A tyrosine on one of the target's strands marked the edge of the binding site, beside a patch of leucine, valine and alanine bordered by charged side chains. The target was a TNase-like domain-containing protein from a candidate division Zixibacteria bacterium, possibly a single domain of it, and the binder was a nanobody. All structures and binding outcomes here came from computation, not experiment.

Target sequence: MEKTFENVALVLDAQTFVADTDYGVIRLDKVMRPEHYNLDDGKLKRKLCKLIEGRKVEVNTIDTDRIGRRIAHVTVDGMSVNEIMRREIIRLYGCDNQKVIDN

Starting nanobody: QVQLVESGGGLVQAGGSLRLSCAASGFTAKNYAIRWYRQAPGKEREWVAAIVNIEARTYYADSVKGRFTISRDNAKNTVYLQMNSLKPEDTAVYYCNVLFEPAPYIVGNYWGQGTQVTVSA

Computed backbone of the complex, before any changes:
């Protein structure tokens, strides 16, 4: 939809952060934690913080959900944050939550 | 109600130091950040530094990195900006800001009234 460059103001959880421009809540597209994973997302949240906290990121907003969060592809240093987080979920839990688990 | 009160601004010679304080109260949140911004006459407000509540992680604009330190005293609910090696270009009104999550995915954003910092050559 539209590309913006946003300062990351606050990381809320492993998939969600607040942009500084309009203080909107942004959710990483296709980064979901399946219901049967352990709910210890502290490691995943810390990973996201290390990638984007305090930094400017490119946000490509695809959609807006029913509660007003922007659903986006996010890039930092030319690298997809969405893809890095998906790979980290696989590394920690051994499954691709985009395909089988989202059913 | 959210209250942010800045203090500690003043006039200082280049190379000198100042410590700004931000007394922050009236909110409760799992996730919050307290930030410093500044605005010089005729310029847009710019971000200076931030401290995130969990693990007290800190971040700085490139222009102040190595000279400014943001810190928090939880006992006093106060965030400080220690400004060392001040330059005339640091002259601005300095604003304290809090960004917090009062409810899931709802964002609270509040600004203080600002404190003047003037750095003479």
């Amino acid at each position: 939809m539209e590309k913006t460059f946003e300062n990351v103001a606050l990381v809320l959880d492993a998939q969600t952060f607040v942009a500084d421009t309009d203080y909107g809540v942004i959710r990483l597209d296709k980064v979901m934690r399946p219901e049967h994973y352990n709910l210890d997302d502290g490691k995943l949240k810390r990973k996201l913080c290390k990638l984007i906290e305090g930094r400017k990121v490119e946000v490509n907003t695809i959609d807006t959900d029913r509660i007003g969060r922007r659903i986006a592809h996010v890039t930092v240093d030319g690298m997809s944050v969405n893809e890095i987080m998906r790979r980290e979920i696989i590394r920690l839990y051994g499954c691709d939550n985009q395909k089988v688990i989202d059913n | 109600q959210v209250q942010l009160v800045e203090s500690g601004g003043g006039l200082v010679q280049a190379g000198g130091s100042l410590r700004l304080s931000c007394a922050a109260s009236g909110f409760t949140a799992k996730n919050y950040a307290i930030r410093w911004y500044r605005q010089a006459p005729g310029k847009e407000r710019e971000w200076v530094a931030a401290i995130v509540n969990i693990e007290a992680r800190t971040y700085y604009a490139d222009s102040v990195k190595g000279r400014f330190t943001i810190s928090r005293d939880n006992a006093k609910n106060t965030v400080y900006l220690q400004m060392n090696s001040l330059k005339p270009e640091d002259t601005a009104v300095y604003y304290c800001n809090v960004l917090f999550e009062p409810a899931p995915y709802i964002v609270g954003n509040y600004w203080g009234q600002g404190t003047q910092v003037t750095v003479s050559a």

Numbering runs sequentially along each chain and follows no antibody scheme. Every mutation was made in the nanobody, and each step was compared with the working design, the best variant up to that point.

Step 1 was N31D+R57L. In CDR1, N31 had packed against target L10 and L12 and hydrogen-bonded to K45 and the L12 backbone, while R57 in CDR2 had formed a salt bridge with target E53. Computed binding fell sharply, and the pair was dropped. No reliable pose emerged. Aspartate lacks the amide's hydrogen-bond donor and leucine cannot pair with an acid, so either could have been responsible.

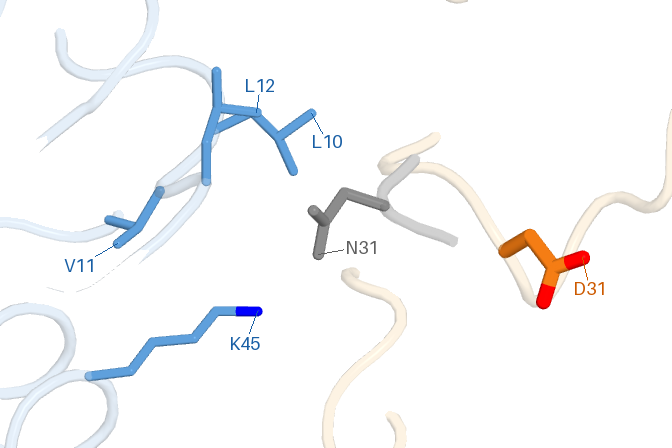
N31D beside target L10, V11, L12 and K45, with the old side chain gray, the new one orange and the target's residues blue. Throughout, dashed lines are the polar contacts of just the one model drawn; the discussion ignores those that don't recur across predictions.

Step 2 tested Y59E+Y105F. Y59 in CDR2 had hydrogen-bonded to target E53 and rested on E53 and G54. Y105 in CDR3 had hydrogen-bonded to target D13 and lain against L12, T16, V25 and R69. The pair was predicted to be very harmful and was discarded. The nanobody could not be placed with confidence, perhaps because the new glutamate repelled target E53. Phenylalanine also lacked the hydroxyl for D13.

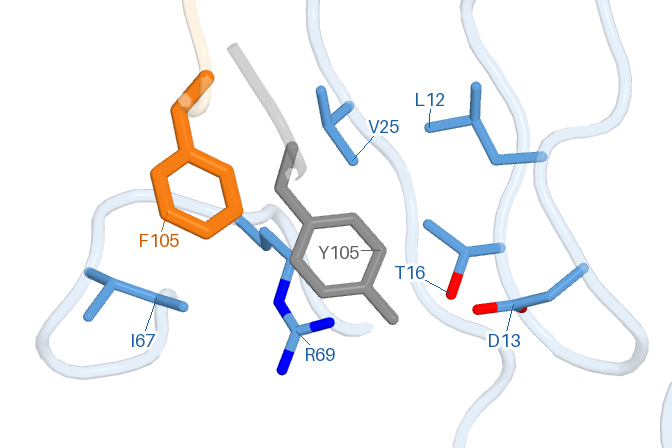
Y105F near target L12, D13, T16, V25, I67 and R69.

In step 3, V52M+R57S replaced a CDR2 valine that grazed target L10 and E53, along with the arginine paired with E53. Computed binding went far down, leaving the working design unchanged. The pose was uncertain. As in step 1, the salt bridge had been removed, although the longer methionine could also have interfered.

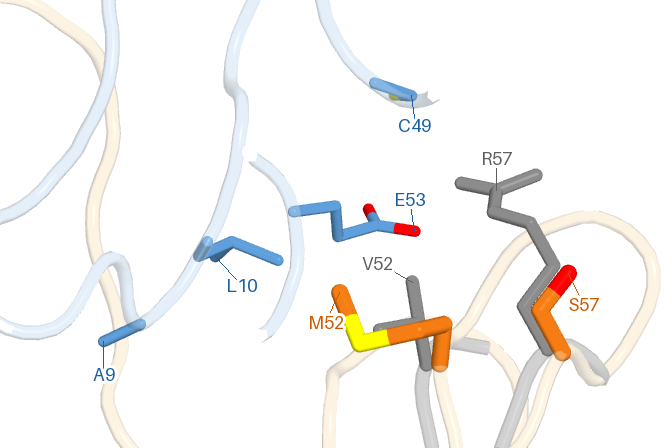
V52M+R57S with target A9, L10, C49 and E53.

Step 4 combined N31A+R35Y+Y105Q. N31 and Y105 had flanked target L12, and R35 in CDR1 had formed a salt bridge with target D20. Predicted to be highly harmful, the set was rejected. It gave no dependable pose, and the cost could not be divided among the lost amide, charge and ring.

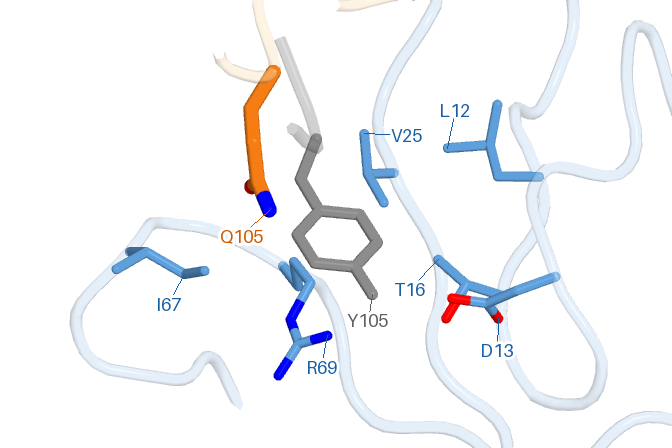
Y105Q near target L12, D13, T16, V25, I67 and R69.

Step 5, V52G+Y59D, altered two residues next to target E53, which the valine had brushed and the tyrosine had hydrogen-bonded. Computed binding dropped steeply, and neither mutation was kept. The model settled on no clear arrangement. An acid facing target E53 was again a plausible cause, as was added flexibility from glycine.

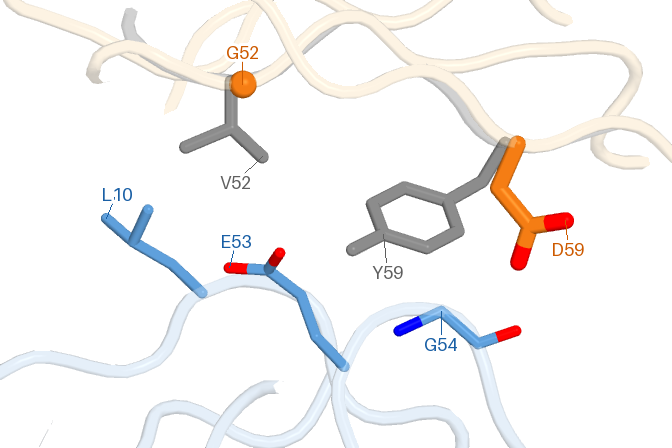
V52G+Y59D beside target L10, E53 and G54.

In step 6, R35L+V52L replaced the partner of target D20 and the valine near target L10 and E53. This was predicted to be very harmful and was not retained. No trustworthy complex resulted. Leucine at position 35 would have left target D20 without its countercharge, though V52L was not tested separately.

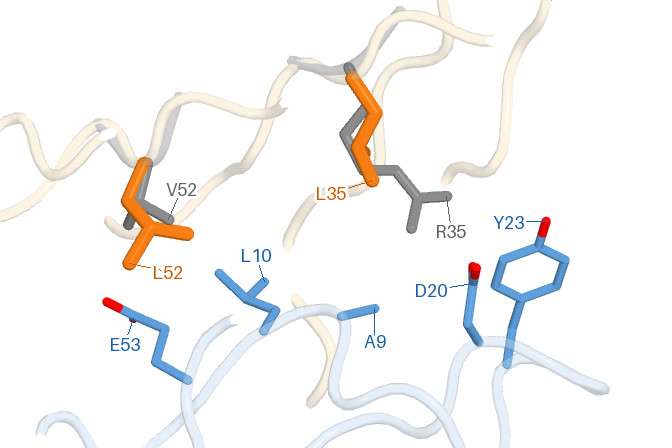
R35L+V52L with target A9, L10, D20, Y23 and E53.

Step 7 introduced P102I+Y105G+N109D, all in CDR3. P102 had made no stable contact, Y105 had covered the patch beside target D13, and N109 had leaned on target Y23. Computed binding went up, and this became the working design. I102 stayed clear of the target, and G105 only skimmed target V25, I67 and R69. D109 added a hydrogen bond to target Y23, and nanobody V107 now packed on that ring too. Nanobody N31 exchanged its bonds to target K45 and the L12 backbone for one to the V11 backbone. Better engagement of Y23 or a resettled loop may have outweighed the lost tyrosine, but no mutation could be credited alone.

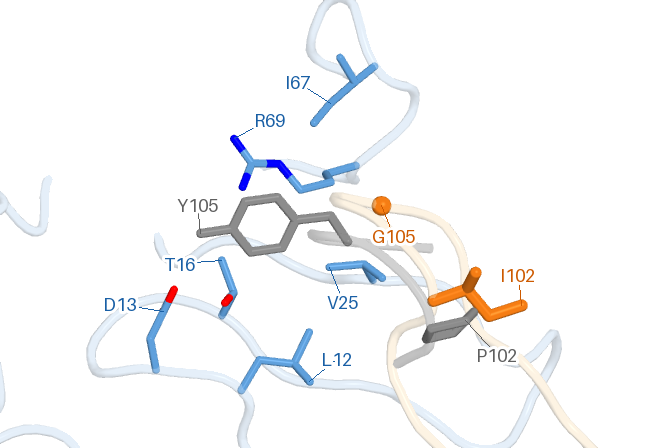
P102I+Y105G with target L12, D13, T16, V25, I67 and R69.

Step 8 was A33G+Y59H. A33 in CDR1 had lightly touched target A9 and L10, and Y59 had been bonded to target E53. The pair was predicted to be strongly harmful and was set aside. Its placement was unreliable. The shorter histidine may not have reached E53, or glycine may have loosened CDR1.

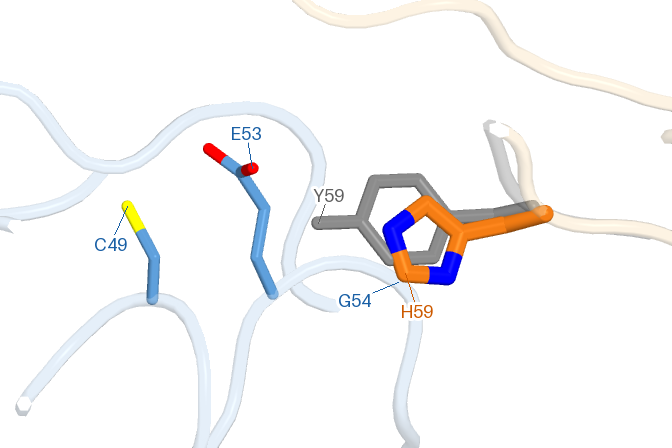
Y59H beside target C49, E53 and G54.

Step 9 tried R35Y+V107F, replacing the arginine paired with target D20 and a CDR3 valine seated on target V18 and Y23. Computed binding went down heavily, so the working design stood. No convincing pose was found. Tyrosine could not supply the charge, and phenylalanine may have crowded a space suited to valine.

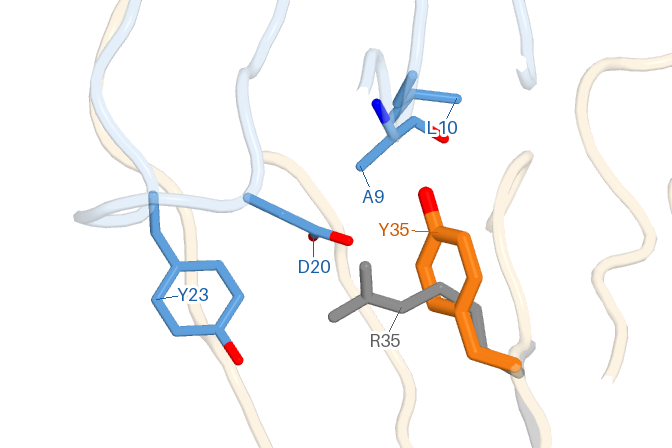
R35Y near target A9, L10, D20 and Y23.

In step 10, N53D+G105Y changed a CDR2 asparagine with no lasting contact and the glycine that skimmed target V25, I67 and R69. The pair was predicted to be helpful and was carried forward. Nanobody D53 formed a salt bridge with target K45. The restored Y105 hydrogen-bonded to target D13 and packed on T16, V25, I67 and R69. Nanobody N31 returned from the target's V11 backbone to L12 and K45, while nanobody V52 lost its packing on target L10. Both the charge pair and the ring could have contributed.

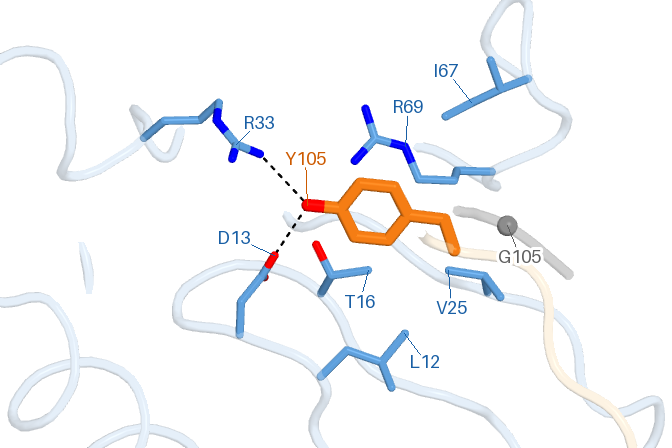
G105Y among target L12, D13, T16, V25, R33, I67 and R69.

Step 11 made A33V+N97L+Y105D. A33 had barely reached target A9 and L10, N97 in CDR3 had grazed target Y23, and Y105 had bonded to target D13. The set was predicted to be harmless but no better, and it was not adopted. V33 packed on target L10 and L97 on target Y23. D105 formed a salt bridge with target R69 but sat close to the like-charged D13. Elsewhere, some packing was gained, but nanobody L99 lost target A9 and L10, and D109 lost its hydrogen bond to target Y23. Gains and losses apparently cancelled.

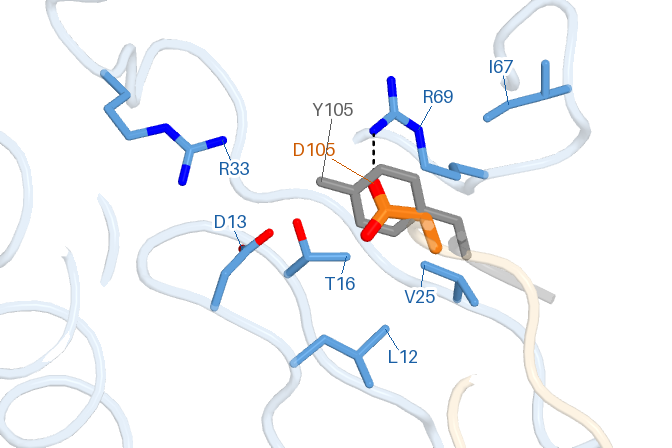
Y105D among target L12, D13, T16, V25, R33, I67 and R69.

Step 12 was Y32R+R35H+Y59M. Y32 in CDR1 had brushed target L10, R35 had bonded to target D20 and Y23, and Y59 to target E53. A large fall in computed binding ruled the set out. The pose was unresolved. Mostly neutral histidine was probably a poor substitute for arginine, and methionine offered E53 no donor.

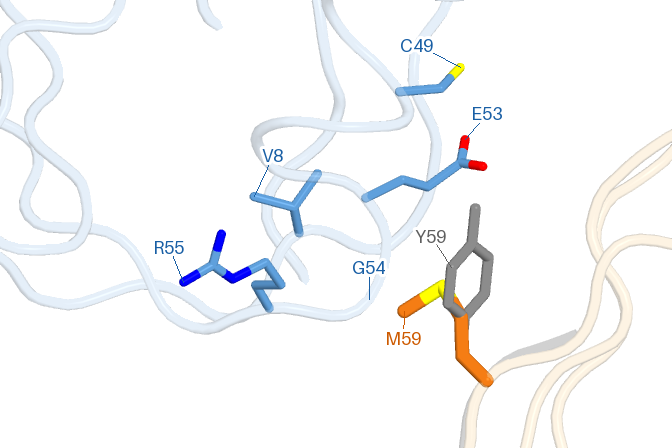
Y59M near target V8, C49, E53, G54 and R55.

Step 13 combined N31M+L99I+V107F. N31 had bonded to target K45 and the L12 backbone. L99 in CDR3 had packed on target A9, L10, V18 and Y23, and V107 on the last two. The combination was predicted to be very harmful and was abandoned. No credible pose remained. Both CDR3 replacements were hydrophobic, so shape may have mattered, although the loss of the N31 amide could have sufficed.

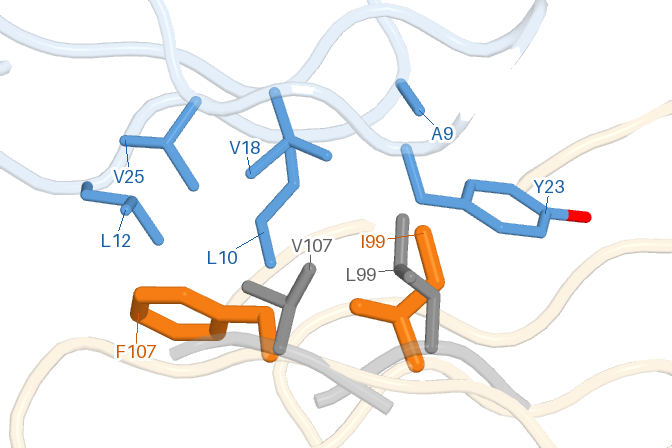
L99I+V107F against target A9, L10, L12, V18, Y23 and V25.

In step 14, N31F+Y105W replaced the residues hydrogen-bonded to target L12 and K45 and to target D13, respectively. Computed binding went down markedly, and the variant was rejected. The nanobody took a different pose, in which F31 had no steady contact. W105 hydrogen-bonded to target D41 and packed on D13, A14, Q15, M32, R33, L44 and I89. The bulkier rings may not have fitted the original site, and the tryptophan's broad new contact evidently did not compensate.

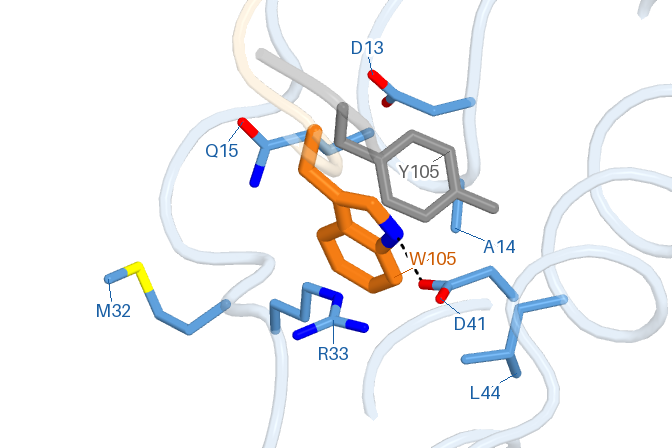
Y105W with target D13, A14, Q15, M32, R33, D41 and L44.

Step 15, N31M+N97I, exchanged the asparagine bonded to target L12 and K45 and the one grazing target Y23. It was predicted to be severely harmful and was not kept. The binding geometry was uncertain. Because position 97 had accepted leucine in step 11, the lost N31 amide was the likelier cause, though branched isoleucine was not excluded.

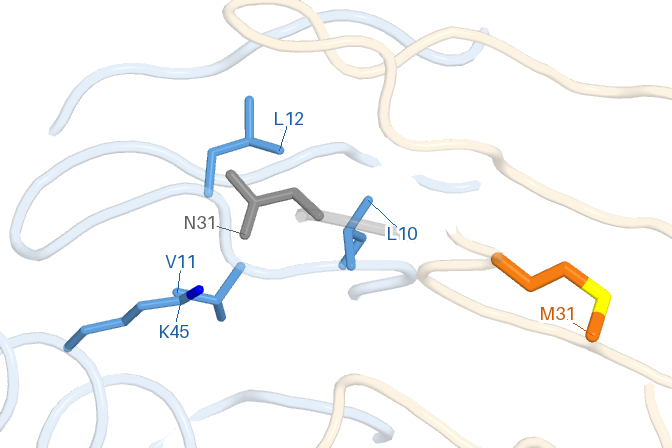
N31M beside target L10, V11, L12 and K45.

Step 16 tested N31D+Y59V, at the contacts with target L12 and K45 and with target E53 and G54. Computed binding declined steeply, and the working design was retained. No firm pose was obtained. Aspartate might have attracted target K45 but could not donate to a backbone carbonyl, and valine lacked tyrosine's reach and hydroxyl.

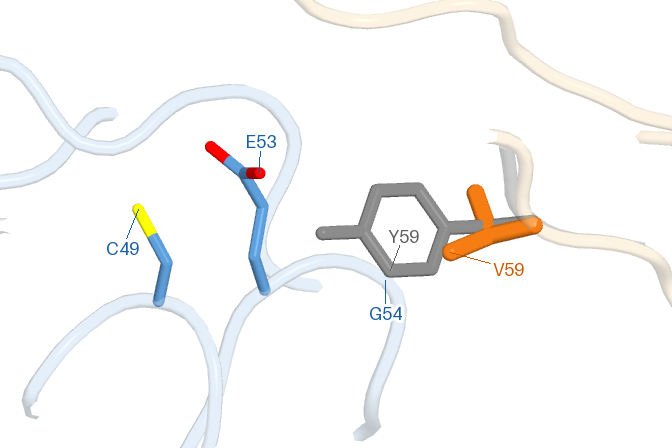
Y59V near target C49, E53 and G54.

Step 17 was G108E+D109N in CDR3. G108 had made no steady contact, and D109 had packed on and hydrogen-bonded to target Y23. Computed binding went up, and both mutations were kept. N109 preserved the interactions with Y23, and E108 made no stable contact. The only new feature was a like-charge approach of nanobody R57 to target K45, so the contacts did not explain the gain.

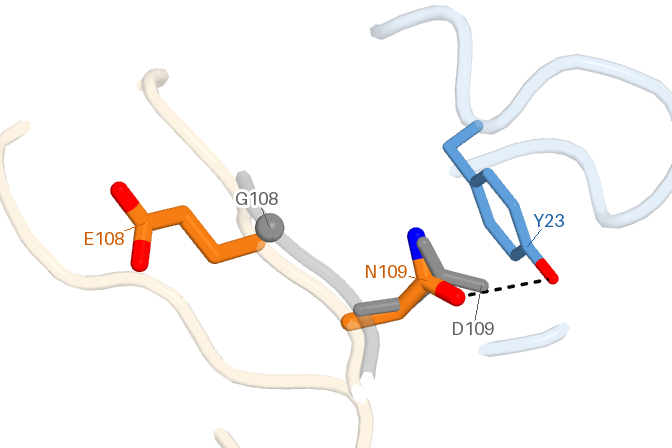
G108E+D109N beside target Y23.

The design from step 17 was the best overall, with a confidently modelled interface and far better predicted binding than the start. It carried N53D+P102I+G108E, positions 105 and 109 having returned to their original residues.

Final nanobody: QVQLVESGGGLVQAGGSLRLSCAASGFTAKNYAIRWYRQAPGKEREWVAAIVDIEARTYYADSVKGRFTISRDNAKNTVYLQMNSLKPEDTAVYYCNVLFEIAPYIVENYWGQGTQVTVSA

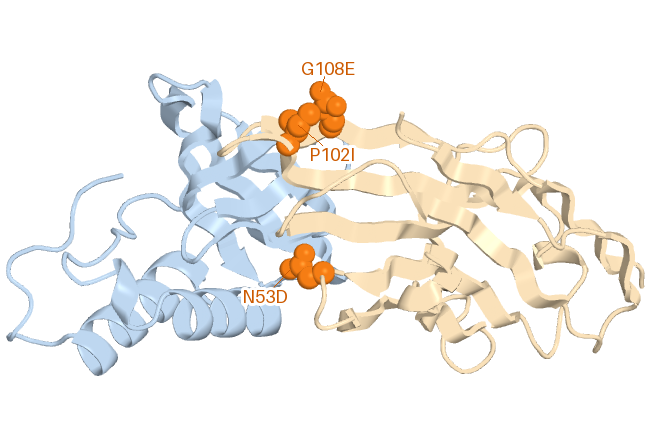
The final complex, with the target pale blue, the nanobody pale orange and the side chains that differ from the start as orange spheres.

The predictions favored a binder that covered the target's hydrophobic patch with moderately sized aliphatic side chains, here L99 and V107 over target A9, L10, V18, Y23 and V25, and matched the surrounding polar groups. That meant an amide at 31 for the target's L12 backbone and K45, arginine at 35 and tyrosine at 37 for target D20, arginine at 57 and tyrosine at 59 for target E53, and an acid at 53 for target K45. Asparagine or aspartate at 109 could hydrogen-bond to target Y23. Tyrosine at 105 suited the surface around target D13, although glycine and aspartate were tolerated in some combinations.

The predictions disfavored every variant that replaced nanobody N31, R35, V52, R57 or Y59, placed phenylalanine at 107, or brought an acid up to target E53 from position 59. Because mutations were always made in groups, these preferences were inferred from recurring patterns and were not established one residue at a time.